Antibody variants against ribonuclease VapC

The target, an archaeal ribonuclease VapC: MLIETDVLVAHLKDKDWLKNVADRLLLRVANGDFGEVLVSREVIHEIYYVLSRAGLSKREILNRVGALTQIPNLKWIPTTVDIDLLALALMDQYGLTSIFDAYNAATCLLYDRDRKIISTDSVYDRVVGLARIDPRSLV

The starting antibody Fv, with each chain numbered sequentially: VH: QVQLQESGAGLVKPSETLSLTCGVAGGIELADELSWIRQPPGKGLEWIGEIMYQVIRFYNPSLKSRVTISVDTSKSQFSLKLSSVTAADTAVYYCARAIVEKKKALAFDYWGQGTLVTVSS VL: DIQMTQSPSILSASVGDRVTITCRASQSIRKYLAWYQQKPGKAPTLVIYDASKLQSGVPSRFSGTESGTEFTLTISSLQPDDFATYYCQQYSSRTPTFGQGTKLEIK

All structures and changes in binding described here were predicted by computation, and none was measured in the laboratory.

Trial 1 introduced heavy p.Leu30Phe in CDR-H1, where the leucine had rested against Gln93 on a target helix. The variant ranked higher than the starting design and became the running best. Phe30 kept that contact and also reached target Ala89, Leu90 and Tyr94. The broad ring probably covered this largely nonpolar patch well enough to offset losses nearby, where heavy Tyr53 gave up its contact with target Leu90 and its hydrogen bond to the backbone of target Val128.

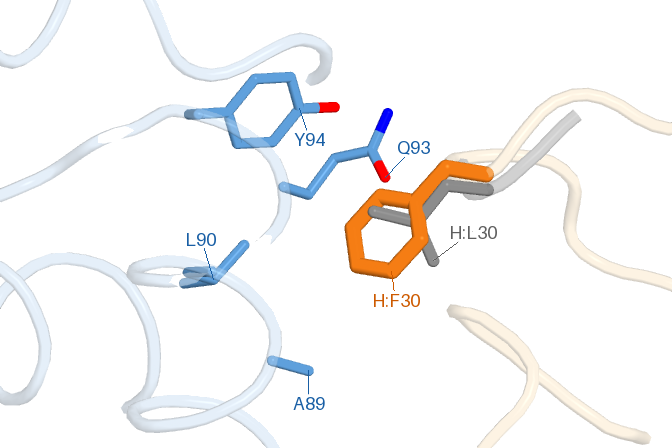
Heavy p.Leu30Phe beside target Ala89, Leu90, Gln93 and Tyr94, with the old side chain in gray, the new one in orange and target residues in blue. These views use one predicted model apiece and draw its polar contacts as dashes; some don't hold up in repeat predictions, and the text doesn't count them.

In trial 2, light p.Lys31Arg replaced a CDR-L1 lysine that formed a salt bridge with Asp114 in a target loop. The mutation was predicted to be neutral and was not kept. Arginine made the same salt bridge, which suggested that either positive side chain could serve.

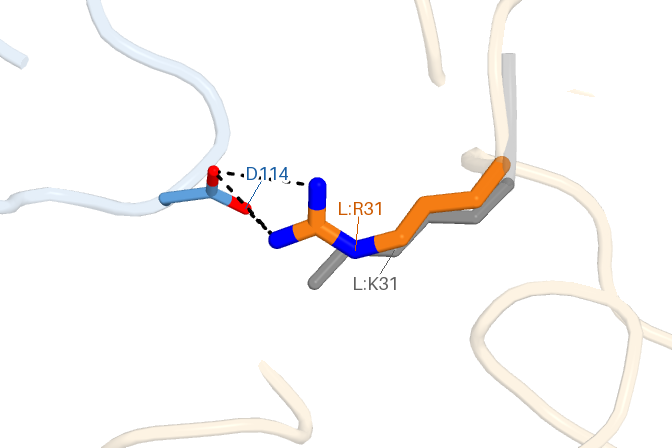
Light p.Lys31Arg shown with target Asp114.

Trial 3 tested heavy p.Met52Tyr in CDR-H2, at a methionine that lay against target Leu110. This variant ranked far worse than the running best. Tyr52 touched target Leu110 and Arg115, and heavy Tyr53 recovered its lost interactions, although light Arg94 also came near the similarly charged target Arg115. These contacts did not explain so large a drop. One possibility was that the tyrosine hydroxyl was poorly accommodated in a mostly nonpolar site.

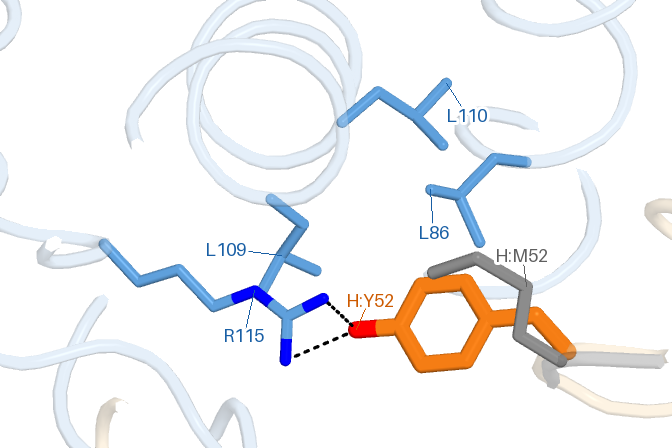
Heavy p.Met52Tyr among target Leu86, Leu109, Leu110 and Arg115.

Trial 4 combined heavy p.Tyr53Gly with light p.Arg94Tyr. In the running best, the CDR-H2 tyrosine contacted target Leu86 and Leu109, while the CDR-L3 arginine donated a hydrogen bond to the backbone of target Leu110 and sat near target Arg113. The pair came out far behind in the prediction. The antibody could not be placed reliably on the target, so no new contacts could be assigned. Losing either the ring or the arginine might have been responsible, and the trial did not separate them.

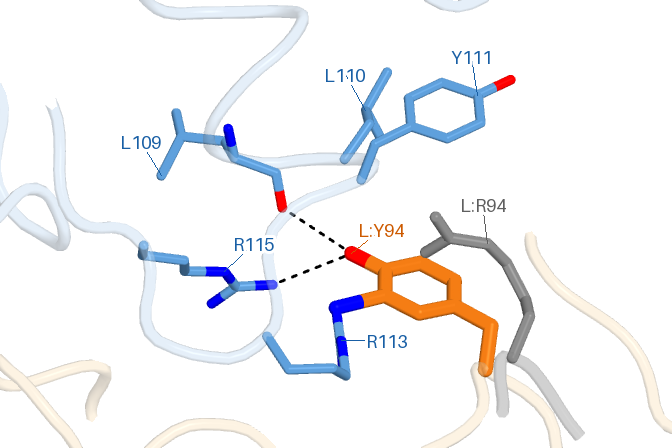
Light p.Arg94Tyr with target Leu109, Leu110, Tyr111, Arg113 and Arg115.

The mutation in trial 5 was heavy p.Ile56Lys, at a CDR-H2 residue that touched Asp82, Leu85 and Leu86 along a target helix. It ranked lower than the running best and was dropped. Lys56 formed a salt bridge with target Asp82 and reached Leu110, but no longer met Leu85 or Leu86. A charged group is costly to remove from water, and the new ion pair apparently did not repay the loss of branched, nonpolar packing.

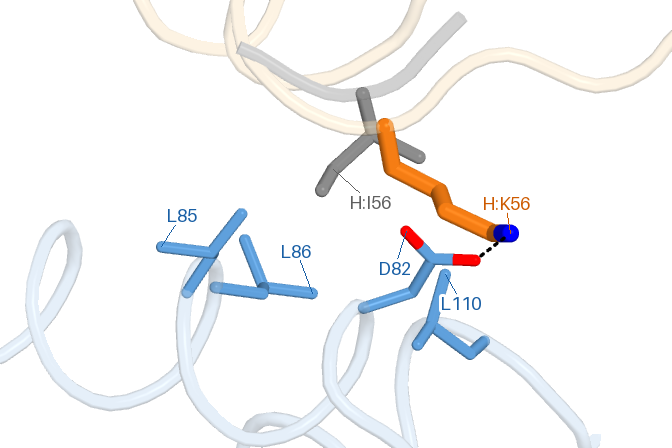
Heavy p.Ile56Lys beside target Asp82, Leu85, Leu86 and Leu110.

Trial 6 made light p.Arg94Leu alone, replacing the arginine that bonded to the target Leu110 backbone near target Arg113. The change was predicted to be strongly deleterious, and no dependable arrangement of the complex emerged. Removing a positive charge beside another might have looked helpful, but a leucine side chain also lacks arginine's reach and hydrogen bond donors, which may have mattered more.

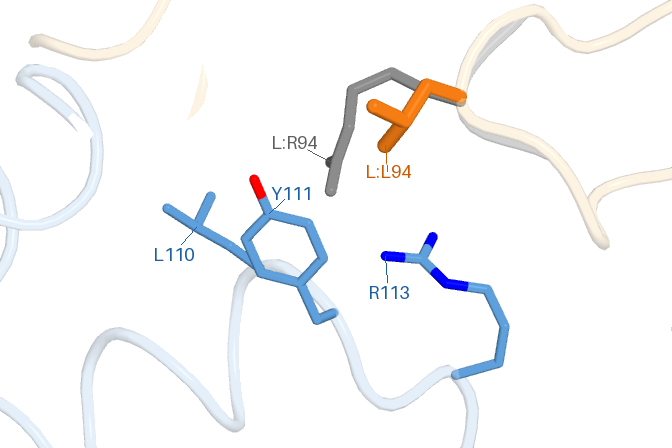
Light p.Arg94Leu, with the variant overlaid on the earlier design's pose, near target Leu110, Tyr111 and Arg113.

Trial 7 paired heavy p.Phe30Glu with heavy p.Tyr53Ile. Phe30 had covered target Ala89, Leu90, Gln93 and Tyr94, and Tyr53 had met target Leu86 and Leu109. The variant ranked far below the running best, with a binding geometry too uncertain to interpret. Putting a charge at a nonpolar patch and removing a ring from the neighboring leucines were both plausible causes, though neither was isolated.

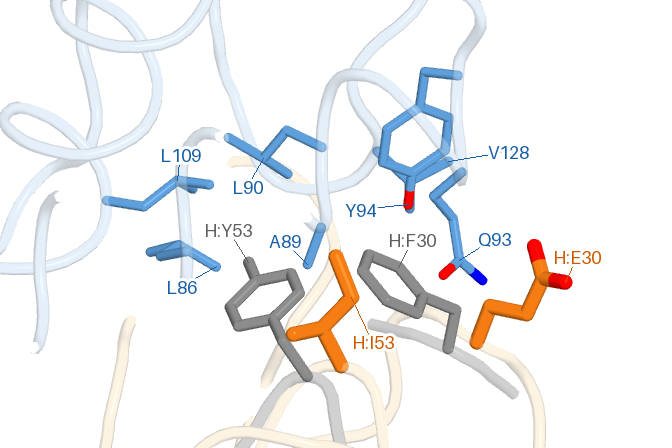
Heavy p.Phe30Glu and p.Tyr53Ile with target Leu86, Ala89, Leu90, Gln93, Tyr94, Leu109 and Val128.

In trial 8, heavy p.Met52Phe and heavy p.Tyr53Phe were made together. The methionine had touched target Leu110, and the tyrosine target Leu86 and Leu109. The pair came out ahead in the prediction, and both mutations joined heavy Phe30 in the running best. Phe52 contacted target Leu109, Leu110 and Arg115, while Phe53 retained the tyrosine's partners. Heavy Val55 gained contacts with target Leu86 and Ala89 as heavy Ile56 lost Leu86. Wider nonpolar coverage at position 52 was a likely explanation, but this trial alone could not assign the credit.

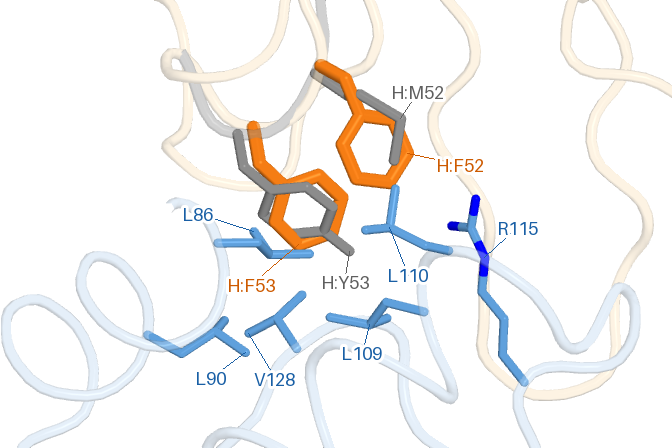
Heavy p.Met52Phe and p.Tyr53Phe among target Leu86, Leu90, Leu109, Leu110, Arg115 and Val128.

Trial 9 applied heavy p.Phe30Ala to the ring lying over target Ala89, Leu90, Gln93 and Tyr94. It ranked far worse than the new running best. Ala30 made no consistent contact with the target, and other contacts were lost as well, including those of heavy Ala31 with target Val128 and heavy Val55 with target Leu86. A methyl group seemed too small to reach the helix, and the ring may also have helped to seat both loops.

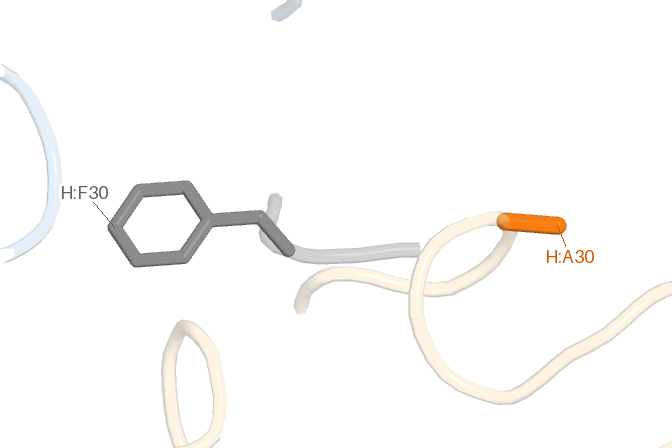
Heavy p.Phe30Ala, with the old binder overlaid on the new pose and no target residue near enough to draw.

Trial 10 examined heavy p.Val55Ile in CDR-H2, where the valine contacted target Leu86 and Ala89. The variant ranked about level with the running best, so valine stayed. Ile55 touched only Ala89, and its extra carbon appeared to add no useful packing.

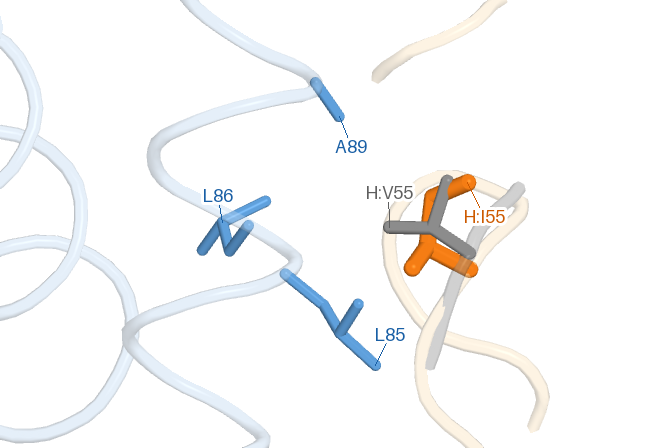
Heavy p.Val55Ile beside target Leu85, Leu86 and Ala89.

In trial 11, light p.Ser92Tyr changed a CDR-L3 serine that only grazed target Arg113. It was predicted to be neutral and was not carried forward. The much larger tyrosine made similarly marginal contact, as might be expected at the rim of an interface.

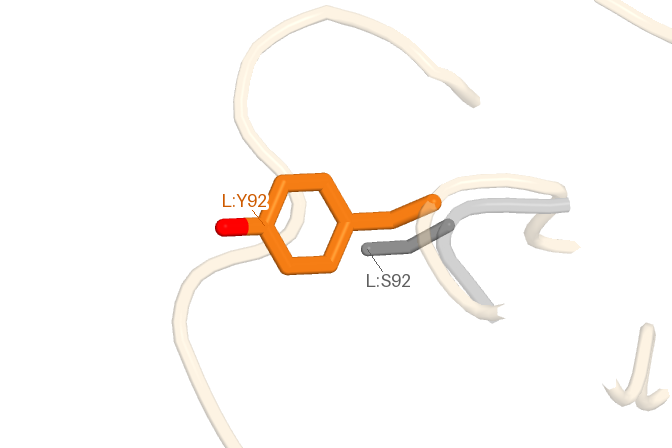
Light p.Ser92Tyr, with no target residue close enough to be shown.

Trial 12 made heavy p.Phe53Tyr, returning a hydroxyl to the ring that lay against target Leu86 and Leu109. The variant ranked higher and became the running best. Tyr53 kept both contacts, added target Leu90 and formed a hydrogen bond to the backbone of target Val128, a polar partner that probably made the hydroxyl worthwhile. This design differed from that of trial 1 only by heavy Phe52, so its higher rank also isolated a predicted benefit of p.Met52Phe. The adjacent positions thus had opposite preferences: phenylalanine over tyrosine at 52, and tyrosine over phenylalanine at 53.

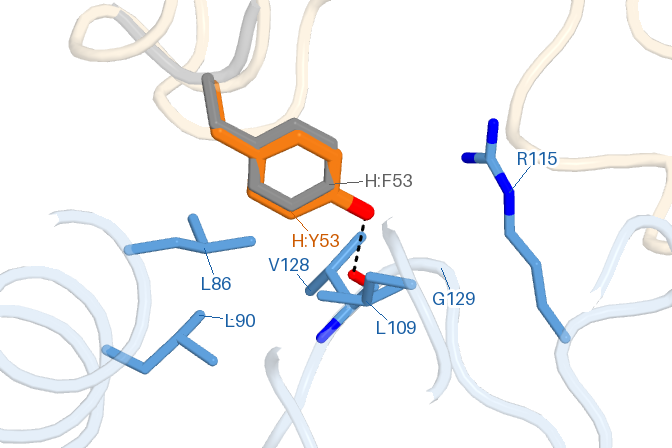
Heavy p.Phe53Tyr with target Leu86, Leu90, Leu109, Arg115, Val128 and Gly129.

Trial 13 introduced light p.Arg94Ile. In the running best, this arginine sat near target Arg113 and Arg115 and no longer showed its backbone hydrogen bond. The mutation came out far behind in the prediction, leaving the antibody without a well-defined position on the target. Together with trial 6, this suggested that an aliphatic side chain could not stand in for the arginine. The contacts, which showed only neighboring like charges, did not reveal why.

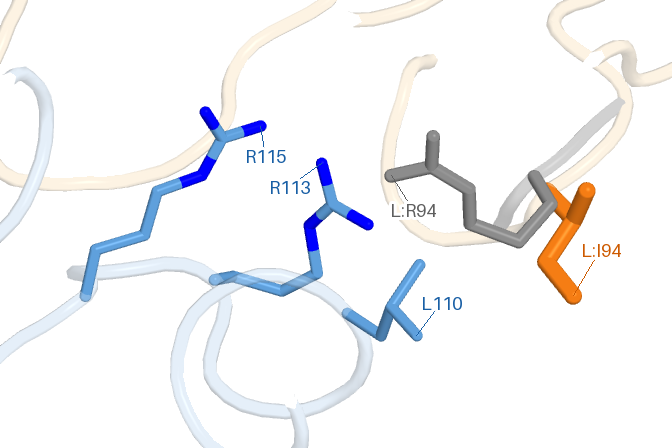
Light p.Arg94Ile, with the variant superimposed on the earlier design's pose, near target Leu110, Arg113 and Arg115.

Trial 14 combined heavy p.Phe52His with light p.Lys31His. The phenylalanine had contacted target Leu109, Leu110 and Arg115, and the lysine had paired with target Asp114. Together the mutations were predicted to be strongly deleterious. Heavy His52 only brushed Arg115, light His31 scarcely reached Asp114, and heavy Val55 lost its target contacts. Histidine is more polar than phenylalanine and, unlike lysine, mostly uncharged at neutral pH, so lost packing, the lost salt bridge or both could have caused the drop.

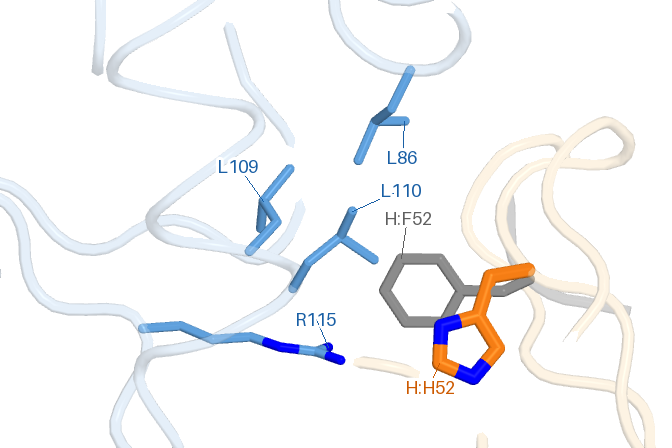
Heavy p.Phe52His among target Leu86, Leu109, Leu110 and Arg115.

Trial 15 paired heavy p.Phe30Met with light p.Tyr91Val. Phe30 had spanned target Ala89, Leu90, Gln93 and Tyr94, whereas the CDR-L3 tyrosine made only glancing contact with target Arg113. The variant ranked worse than the running best and was not kept. Met30 held the rest of the patch but missed Leu90, and Val91 remained marginal. Thinner coverage of the helix would fit the results for leucine and alanine at heavy position 30, although an effect of the light chain mutation could not be excluded.

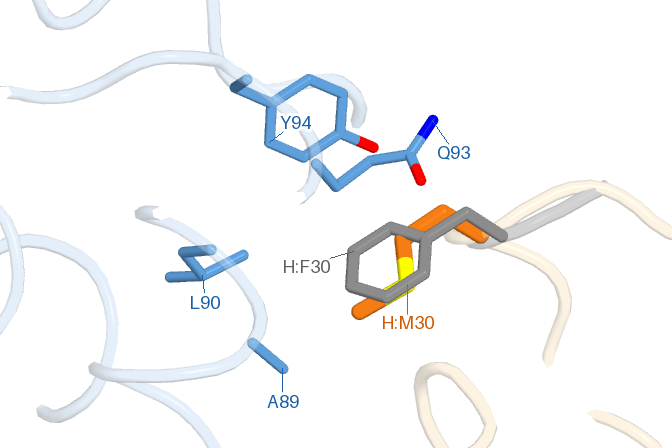
Heavy p.Phe30Met beside target Ala89, Leu90, Gln93 and Tyr94.

The best design overall was that of trial 12, which differed from the start by heavy p.Leu30Phe and heavy p.Met52Phe. It ranked far higher than the starting design, and its interface was predicted with moderate confidence.

Its sequence: VH: QVQLQESGAGLVKPSETLSLTCGVAGGIEFADELSWIRQPPGKGLEWIGEIFYQVIRFYNPSLKSRVTISVDTSKSQFSLKLSSVTAADTAVYYCARAIVEKKKALAFDYWGQGTLVTVSS VL: DIQMTQSPSILSASVGDRVTITCRASQSIRKYLAWYQQKPGKAPTLVIYDASKLQSGVPSRFSGTESGTEFTLTISSLQPDDFATYYCQQYSSRTPTFGQGTKLEIK

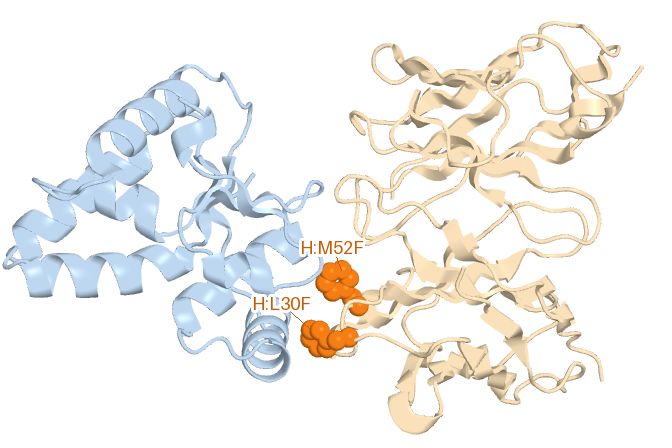
The whole final complex, with the target in pale blue, the binder in pale orange and the side chains that differ from the start as orange spheres.

Taken together, the predictions favored a heavy chain that laid aromatic rings over the target's leucine-rich helical surface. Phenylalanine was preferred at heavy position 30, across target Ala89, Leu90, Gln93 and Tyr94, and at heavy position 52, against target Leu109, Leu110 and Arg115. Tyrosine was preferred at heavy position 53, where its hydroxyl could reach the target Val128 backbone. Branched nonpolar residues suited heavy positions 55 and 56. At the target's charged loop, the predictions favored lysine or arginine at light position 31, opposite target Asp114, and arginine at light position 94 despite the positive charges nearby. Heavy Glu33 paired with target Arg115 and light Tyr32 hydrogen bonded to target Asp114, though neither was varied.

The predictions argued against shrinking heavy Phe30, placing tyrosine at heavy position 52, trading heavy Ile56 for a lysine salt bridge, or replacing light Arg94 with an aliphatic residue. Extra bulk at heavy position 55 or light position 92 brought no predicted gain. Larger side chains were favored where they covered more of the nonpolar surface and where any polar group they carried found a partner.